# Nanobody substitutions against a Ruminococcus RDAC family protein

An arginine stands out among the acidic and aromatic side chains on a helical face of the target, an RDAC family protein from Ruminococcus. The binder is a 120-residue nanobody, numbered sequentially along its chain rather than by an antibody scheme. All structures here are modeled, and every statement about binding is a prediction drawn from them, not a measurement.

Target: MKALSIQEYIDLRDESREHFGVTLHLHDHCTSQYLSSDGQPFDDRYSAYLLDYFDSKKLSATISNDRTGVLILPKGL

Starting nanobody: EVQLVESGGGLVQAGGSLRLSCAASGFTFTIPMMTWYRQAPGKEREWVAAIGSKGRTVYADSVKGRFTISRDNSKNTVYLQMNSLKPEDTAVYYCNVLAPRRGSRRKDYWGQGTQVTVSS

This is the structural model for those sequences.
Amino acid sequence: MKALSIQEYIDLRDESREHFGVTLHLHDHCTSQYLSSDGQPFDDRYSAYLLDYFDSKKLSATISNDRTGVLILPKGL
Amino acid sequence: EVQLVESGGGLVQAGGSLRLSCAASGFTFTIPMMTWYRQAPGKEREWVAAIGSKGRTVYADSVKGRFTISRDNSKNTVYLQMNSLKPEDTAVYYCNVLAPRRGSRRKDYWGQGTQVTVSS
Repeated sequence: MKALSIQEYIDLRDESREHFGVTLHLHDHCTSQYLSSDGQPFDDRYSAYLLDYFDSKKLSATISNDRTGVLILPKGL
Repeated sequence: EVQLVESGGGLVQAGGSLRLSCAASGFTFTIPMMTWYRQAPGKEREWVAAIGSKGRTVYADSVKGRFTISRDNSKNTVYLQMNSLKPEDTAVYYCNVLAPRRGSRRKDYWGQGTQVTVSS
């Protein structure tokens, strides 16, 4: 399954906290991954960073309507 | 080593326009997300606009509709077109990139800054 590895998640988590002040939590499921904040909405700059990050990993990322999480799926078929 | 050089700042009357450039060198891969920041006297540095490696753009509310960020990957350069300038836009403008380096953490790179002064 195409998803973030544990090390990739740790790196993203640490970078998010250090450079953006966002603490991410991983929720890993069979067919998807979901990363969430502690209820703090993602601002526009962090949202753009996340989407750019997942584009570089060739993963599909969808930010939730309340902007507190991002759903990650394998890109394309 | 990564180097960022801003240019294009200057003095302009309110309502005028300027185009800033941020030339990047030392990358061995596609330039990651690049961000323009600004710092006015007596204020904290604030982000203004950012552009991702695939061209996704985002703007601070204070500049939406007036500023346009773009990139030319063939020249490793990011531009900030600033229109309808206001005295409140007076600041030193810096470009920034988070670039991968050896190890697990990205390194934060900054340019030297370019002064923009908007007179009334």

Each design is compared with the parent sequence, meaning the best one so far. Substitutions are always in the binder. The starting nanobody has no reliable modeled placement on the target, so its contacts are unknown.

## L98K+S104T

L98K puts a charge in place of a hydrophobic CDR3 side chain, and S104T adds a methyl group further along the loop. With this pair, predicted affinity for the target falls. The variant also lacks a reliable placement, leaving no contacts to explain the drop.

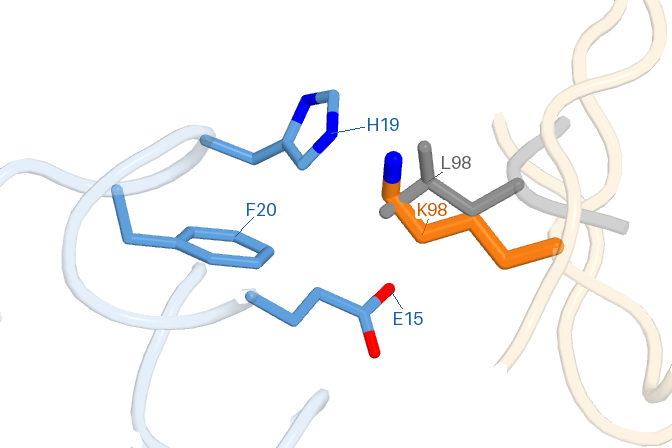
L98K is shown near target E15, H19 and F20, with the old side chain gray, the new one orange and target residues blue. Each close-up shows one of several predicted models, with close polar atoms joined by dashes; a bond that most other predictions lack is treated as absent in the text.

## S53A+L98V

S53A removes a hydroxyl from CDR2, while L98V shortens the CDR3 leucine. Assuming the binder acquires both, the complex is expected to be less stable. Its placement remains uncertain, and neither substitution can be singled out.

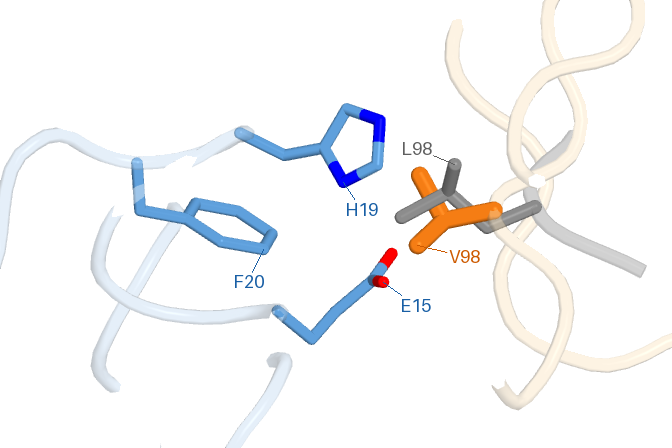
L98V is shown with target E15, H19 and F20.

## R56S+R106T

Arginines in CDR2 and CDR3 give way to small polar residues. Predicted binding strength seems lower than for the parent sequence. Losing positive charge could matter against an acidic target, but no dependable pose supports that inference.

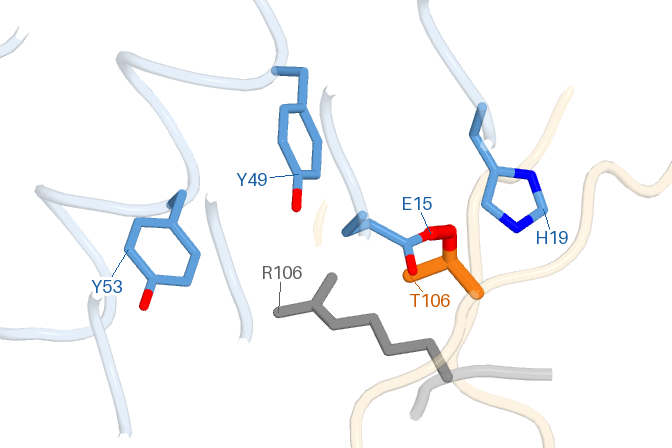
R106T is shown with target E15, H19, Y49 and Y53.

## S53N+Y59H+S104Y

CDR2 receives an amide and an imidazole, and CDR3 a large aromatic ring. Together they leave predicted binding about unchanged. The model still settles on no pose, and the starting sequence stays as parent.

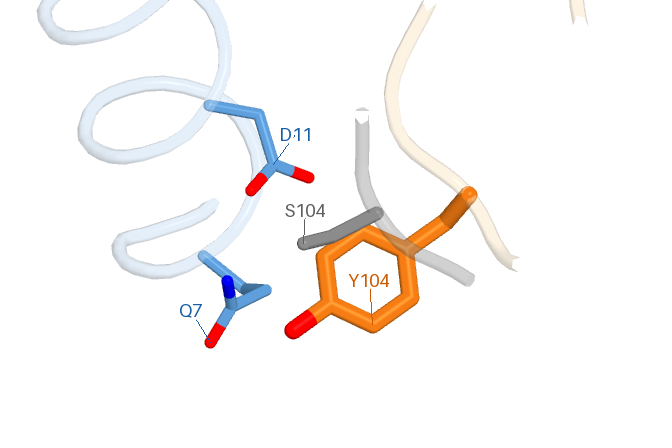
S104Y is shown with target Q7 and D11.

## R56F+R106T

The same arginines are replaced, this time with an aromatic ring at 56. Carrying these substitutions, the binder is predicted to bind worse than the parent sequence, again without a trustworthy pose. R106T is common to both designs that remove these arginines, so the role of position 56 stays unresolved.

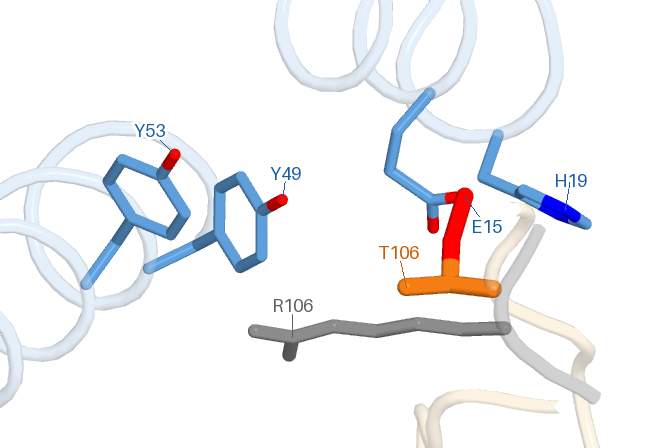
R106T is shown beside target E15, H19, Y49 and Y53.

## T35K+S53L+S104G

This design adds a charge to CDR1, a hydrophobic side chain to CDR2 and flexibility to CDR3. The binder's computed affinity falls. No clear interface emerges to suggest why.

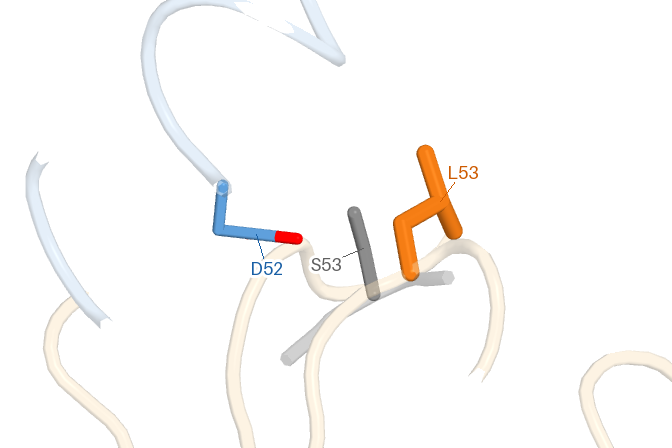
S53L is shown with target D52.

## M33F+T57Y

Aromatic rings replace a CDR1 methionine and a CDR2 threonine, neither with known contacts. With both in place, the complex is expected to be more stable, and this design becomes the parent sequence.

The model now places the binder with confidence. Its F33 lies against target R45, A48, Y49 and D52, while Y57 makes no consistent contact. A rigid ring suits a patch formed by an alanine, a tyrosine and the hydrocarbon stem of an arginine. F33 is therefore the likelier contributor, although the substitutions are not tested separately.

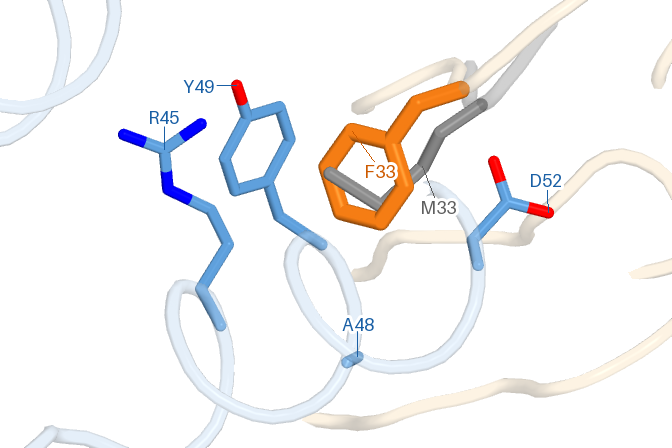
M33F is shown with target R45, A48, Y49 and D52.

## L98Y+S104T

In the parent sequence, L98 rests against target H19, F20 and Y49, and S104 only grazes target D11. Predicted binding for the variant seems weaker than for the parent. The well-defined pose is lost as well. Tyrosine may fit poorly where leucine meets the target's rings, though S104T could contribute.

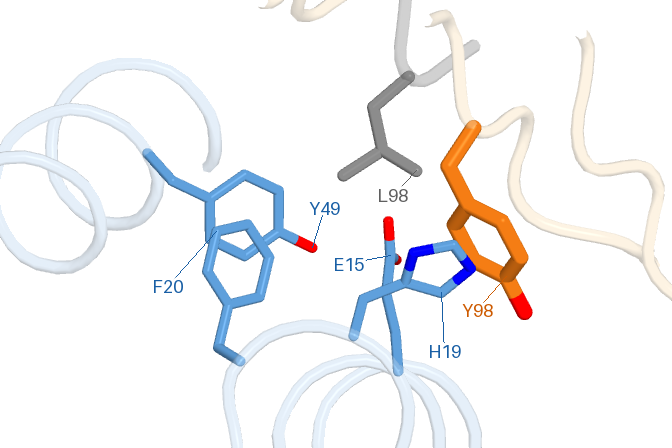
L98Y is shown with target E15, H19, F20 and Y49.

## V58A+S104E

Binder V58 in CDR2 contacts target D44 and A48, while S104 has its marginal contact with target D11. V58A+S104E greatly strengthens predicted binding, and both substitutions are carried forward.

A58 touches only target D44, and E104 has no lasting contact. Elsewhere in CDR2, K54 now lies against target D52 and S56, and the G55 backbone hydrogen-bonds to target D52. Binder L98 loses its contact with target Y49. The smaller residue at 58 may let CDR2 seat more closely on the helix, but an indirect effect of E104 cannot be excluded.

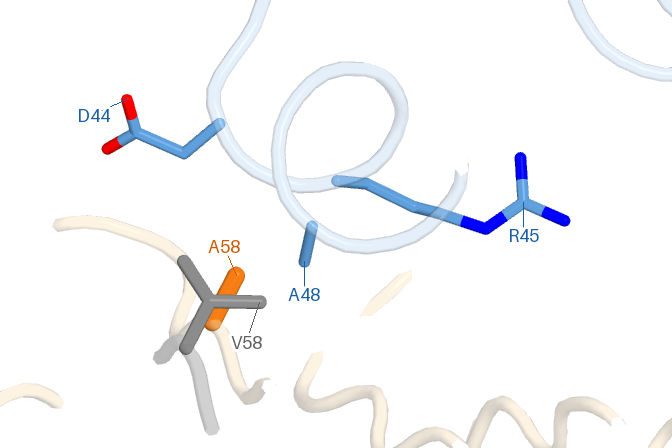
V58A is shown with target D44, R45 and A48.

## F33L+Y57V+R106K

Binder F33 now covers target F20, R45, A48 and Y49, and Y57 brushes target A48. Binder R106 packs and forms a salt bridge with target E15, and makes a backbone hydrogen bond to target H19. Carrying the three substitutions, the binder is predicted to bind worse than the parent sequence.

K106 preserves the arginine's contacts, and V57 has no regular partner. L33 touches target A48, Y49 and D52 but misses F20 and R45. Binder T35 also lets go of target R45, and K54 loses a backbone hydrogen bond to target D52. A new salt bridge from binder D108 to target R45 apparently does not compensate. Losing the broad ring at 33 is a plausible cause.

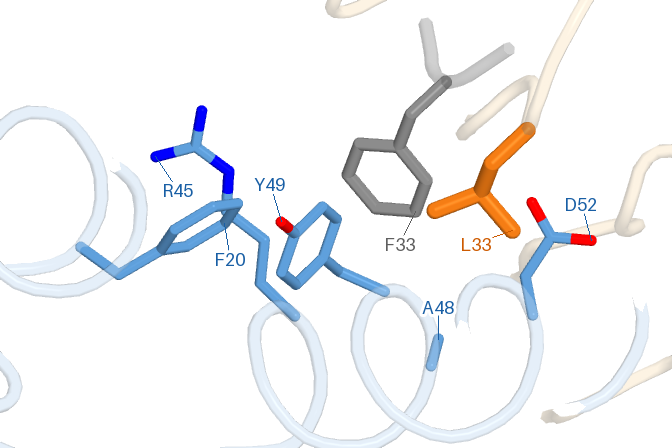
F33L is shown with target F20, R45, A48, Y49 and D52.

## R106L+K107Q

Both substitutions remove positive charge from CDR3, where R106 pairs with target E15 and K107 has no steady partner. Through this change the binder's predicted affinity rises, making this the new parent sequence.

L106 gives up the salt bridge but packs against target E15 and Y49, with backbone hydrogen bonds to target E15 and H19. Q107 touches target H19 only lightly. Nonpolar contact with the tyrosine may be worth more here than the ion pair, which must compete with water.

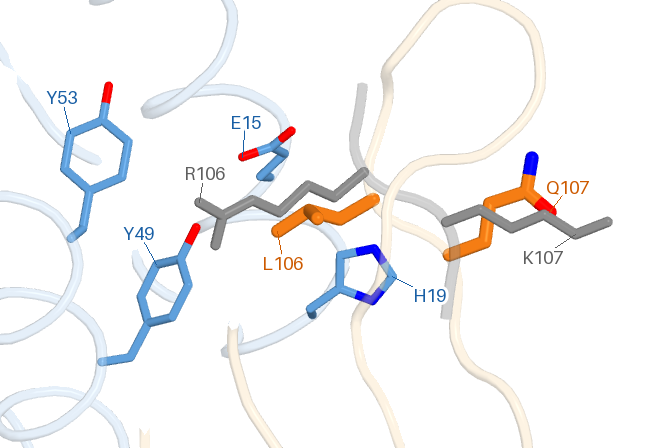
R106L and K107Q are shown with target E15, H19, Y49 and Y53.

## T35Q+P100K+D108E

Binder T35 packs against and hydrogen-bonds to target R45. In CDR3, P100 has no consistent contact, and D108 hydrogen-bonds to target H19. Assuming the binder acquires all three substitutions, the modeled complex is more stable, and they are retained.

Q35 keeps a hydrogen bond to target R45, E108 only skims target H19, and K100 forms a salt bridge with target E15. Binder L106 gains packing against target H19 but loses its backbone bond to E15. Packing of binder W47 on target D44 and of binder A50 on target R45 also disappears. The gain may come from giving target E15 a positive partner again while keeping leucine at 106.

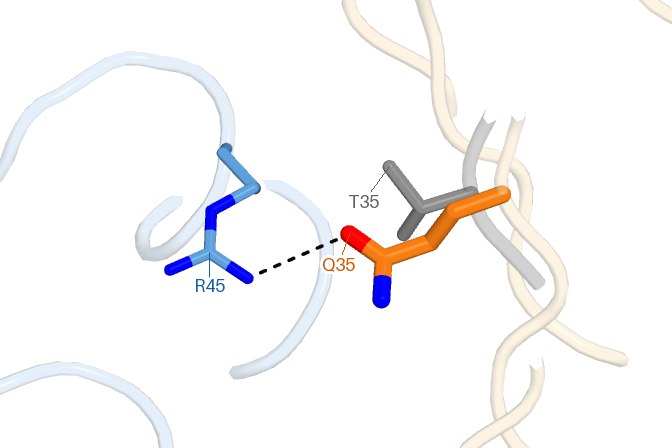
T35Q is shown with target R45.

## F33M+A58T

Binder F33 spans target F20, R45, A48 and Y49, and A58 sits against target D44. Predicted binding strength for this variant seems far lower than for the parent sequence.

M33 keeps the ring's partners except target A48, and T58 still meets target D44. The salt bridges from binder K64 to target D44 and binder K100 to target E15 vanish. Binder P32 gains contact with target Y49, binder R56 pairs with target D52, and binder D61 moves away from the like charge of target D44, evidently without making up the loss. Threonine is branched like the earlier valine at 58, so it may shift the binder, as may the missing ring.

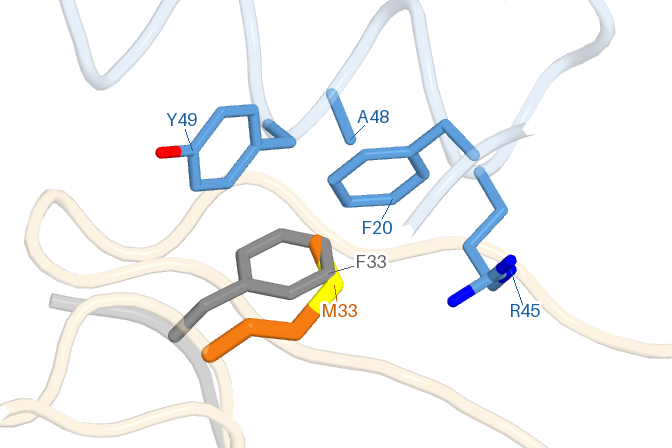
F33M is shown with target F20, R45, A48 and Y49.

## Y59M+L98W

Binder Y59 lies at the edge of contact with target D44, and L98 packs against target H19 and F20. Y59M+L98W greatly weakens predicted binding.

M59 makes no stable contact, while W98 keeps the leucine's partners. However, binder K100 loses its salt bridge to target E15, and L106 no longer packs against target H19 or Y49. The bulky indole may displace the rest of CDR3, though Y59M could share the blame.

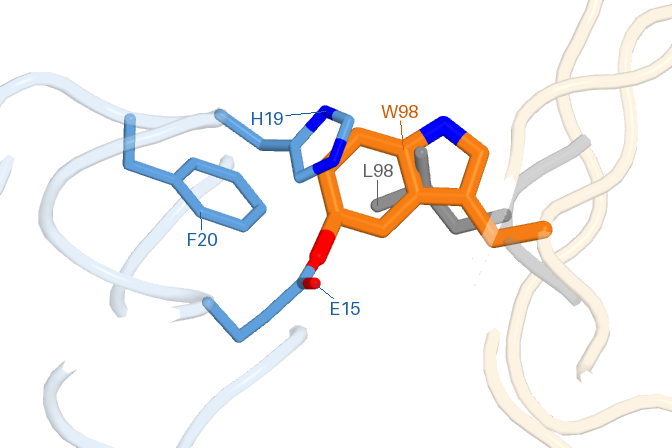
L98W is shown with target E15, H19 and F20.

## P32A+Y59Q

Both original residues are peripheral: P32 in CDR1 grazes target D52, and Y59 grazes target D44. With these substitutions, the binder is predicted to bind far worse than the parent sequence.

A32 has no steady contact, and Q59 remains marginal, so direct contacts explain little. Binder F33 moves off target F20 and R45 toward D52, and Q35 loses its hydrogen bond to target R45. Binder W47 and L98 regain contact with target D44 and Y49, respectively. The proline may hold CDR1 in shape, or the tyrosine may support the binder's own surface.

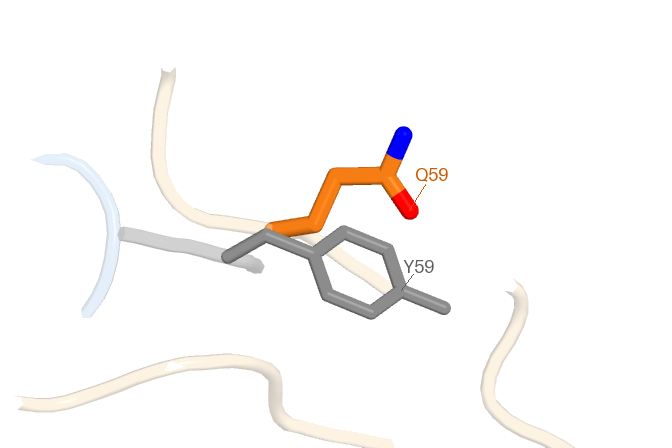
Y59Q is shown with no target residue close enough to be drawn.

## R56L+A58N+L98Y

Binder R56 lies along target A48, L51 and D52, with a backbone hydrogen bond to D52 and a salt bridge to D55. Binder A58 meets target D44, and L98 meets target H19 and F20. With all three replaced, predicted affinity falls sharply.

The model can no longer place the binder reliably. Leucine cannot supply the salt bridge, and the larger residues at 58 and 98 may crowd their sites, but these effects cannot be separated.

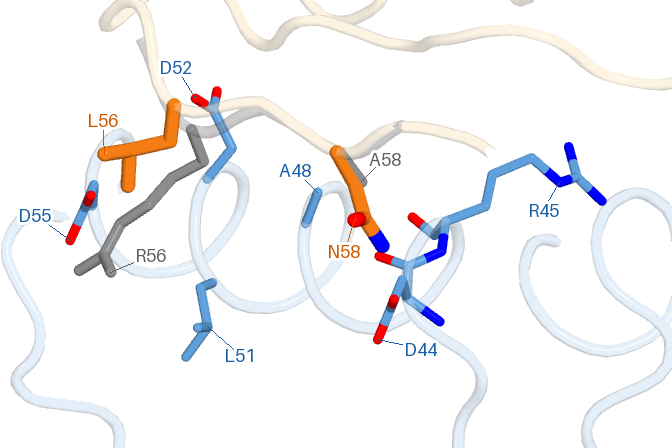
R56L and A58N are shown on the parent's pose with target D44, R45, A48, L51, D52 and D55.

## The resulting nanobody

The best design overall combines M33F+T35Q+T57Y+V58A+P100K+S104E+R106L+K107Q+D108E. It is predicted to bind far better than the starting nanobody and has a confidently modeled interface.

Final sequence: EVQLVESGGGLVQAGGSLRLSCAASGFTFTIPFMQWYRQAPGKEREWVAAIGSKGRYAYADSVKGRFTISRDNSKNTVYLQMNSLKPEDTAVYYCNVLAKRRGERLQEYWGQGTQVTVSS

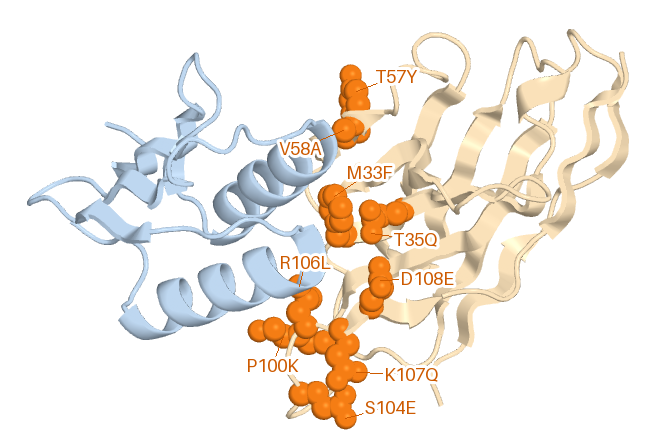
The final complex shows the target in pale blue, the binder in pale orange and side chains that differ from the start as orange spheres.

## What the target wants from a binder

The predictions favor an aromatic ring at binder position 33, covering target F20, R45, A48 and Y49. Target R45 also takes hydrogen bonds from binder Q35 and framework Y37, and packs against framework W47. Leucines at binder 98 and 106 suit the neighboring patch of target H19, F20 and Y49.

The surrounding acids pair with positive binder side chains: target E15 with K100, E18 with R105, D44 with K64 and D55 with R56. Target D52 is held by the backbone of binder residues 53 to 56, an arrangement that appears to favor a small alanine at 58. Binder D61 remains near target D44, a possible repulsion that no design tests.

The predictions argue against replacing F33 or L98, enlarging A58, removing the charge at 56, or treating P32 and Y59 as freely changeable because they touch so little. Every design changes several residues at once, so these preferences are inferences from combinations.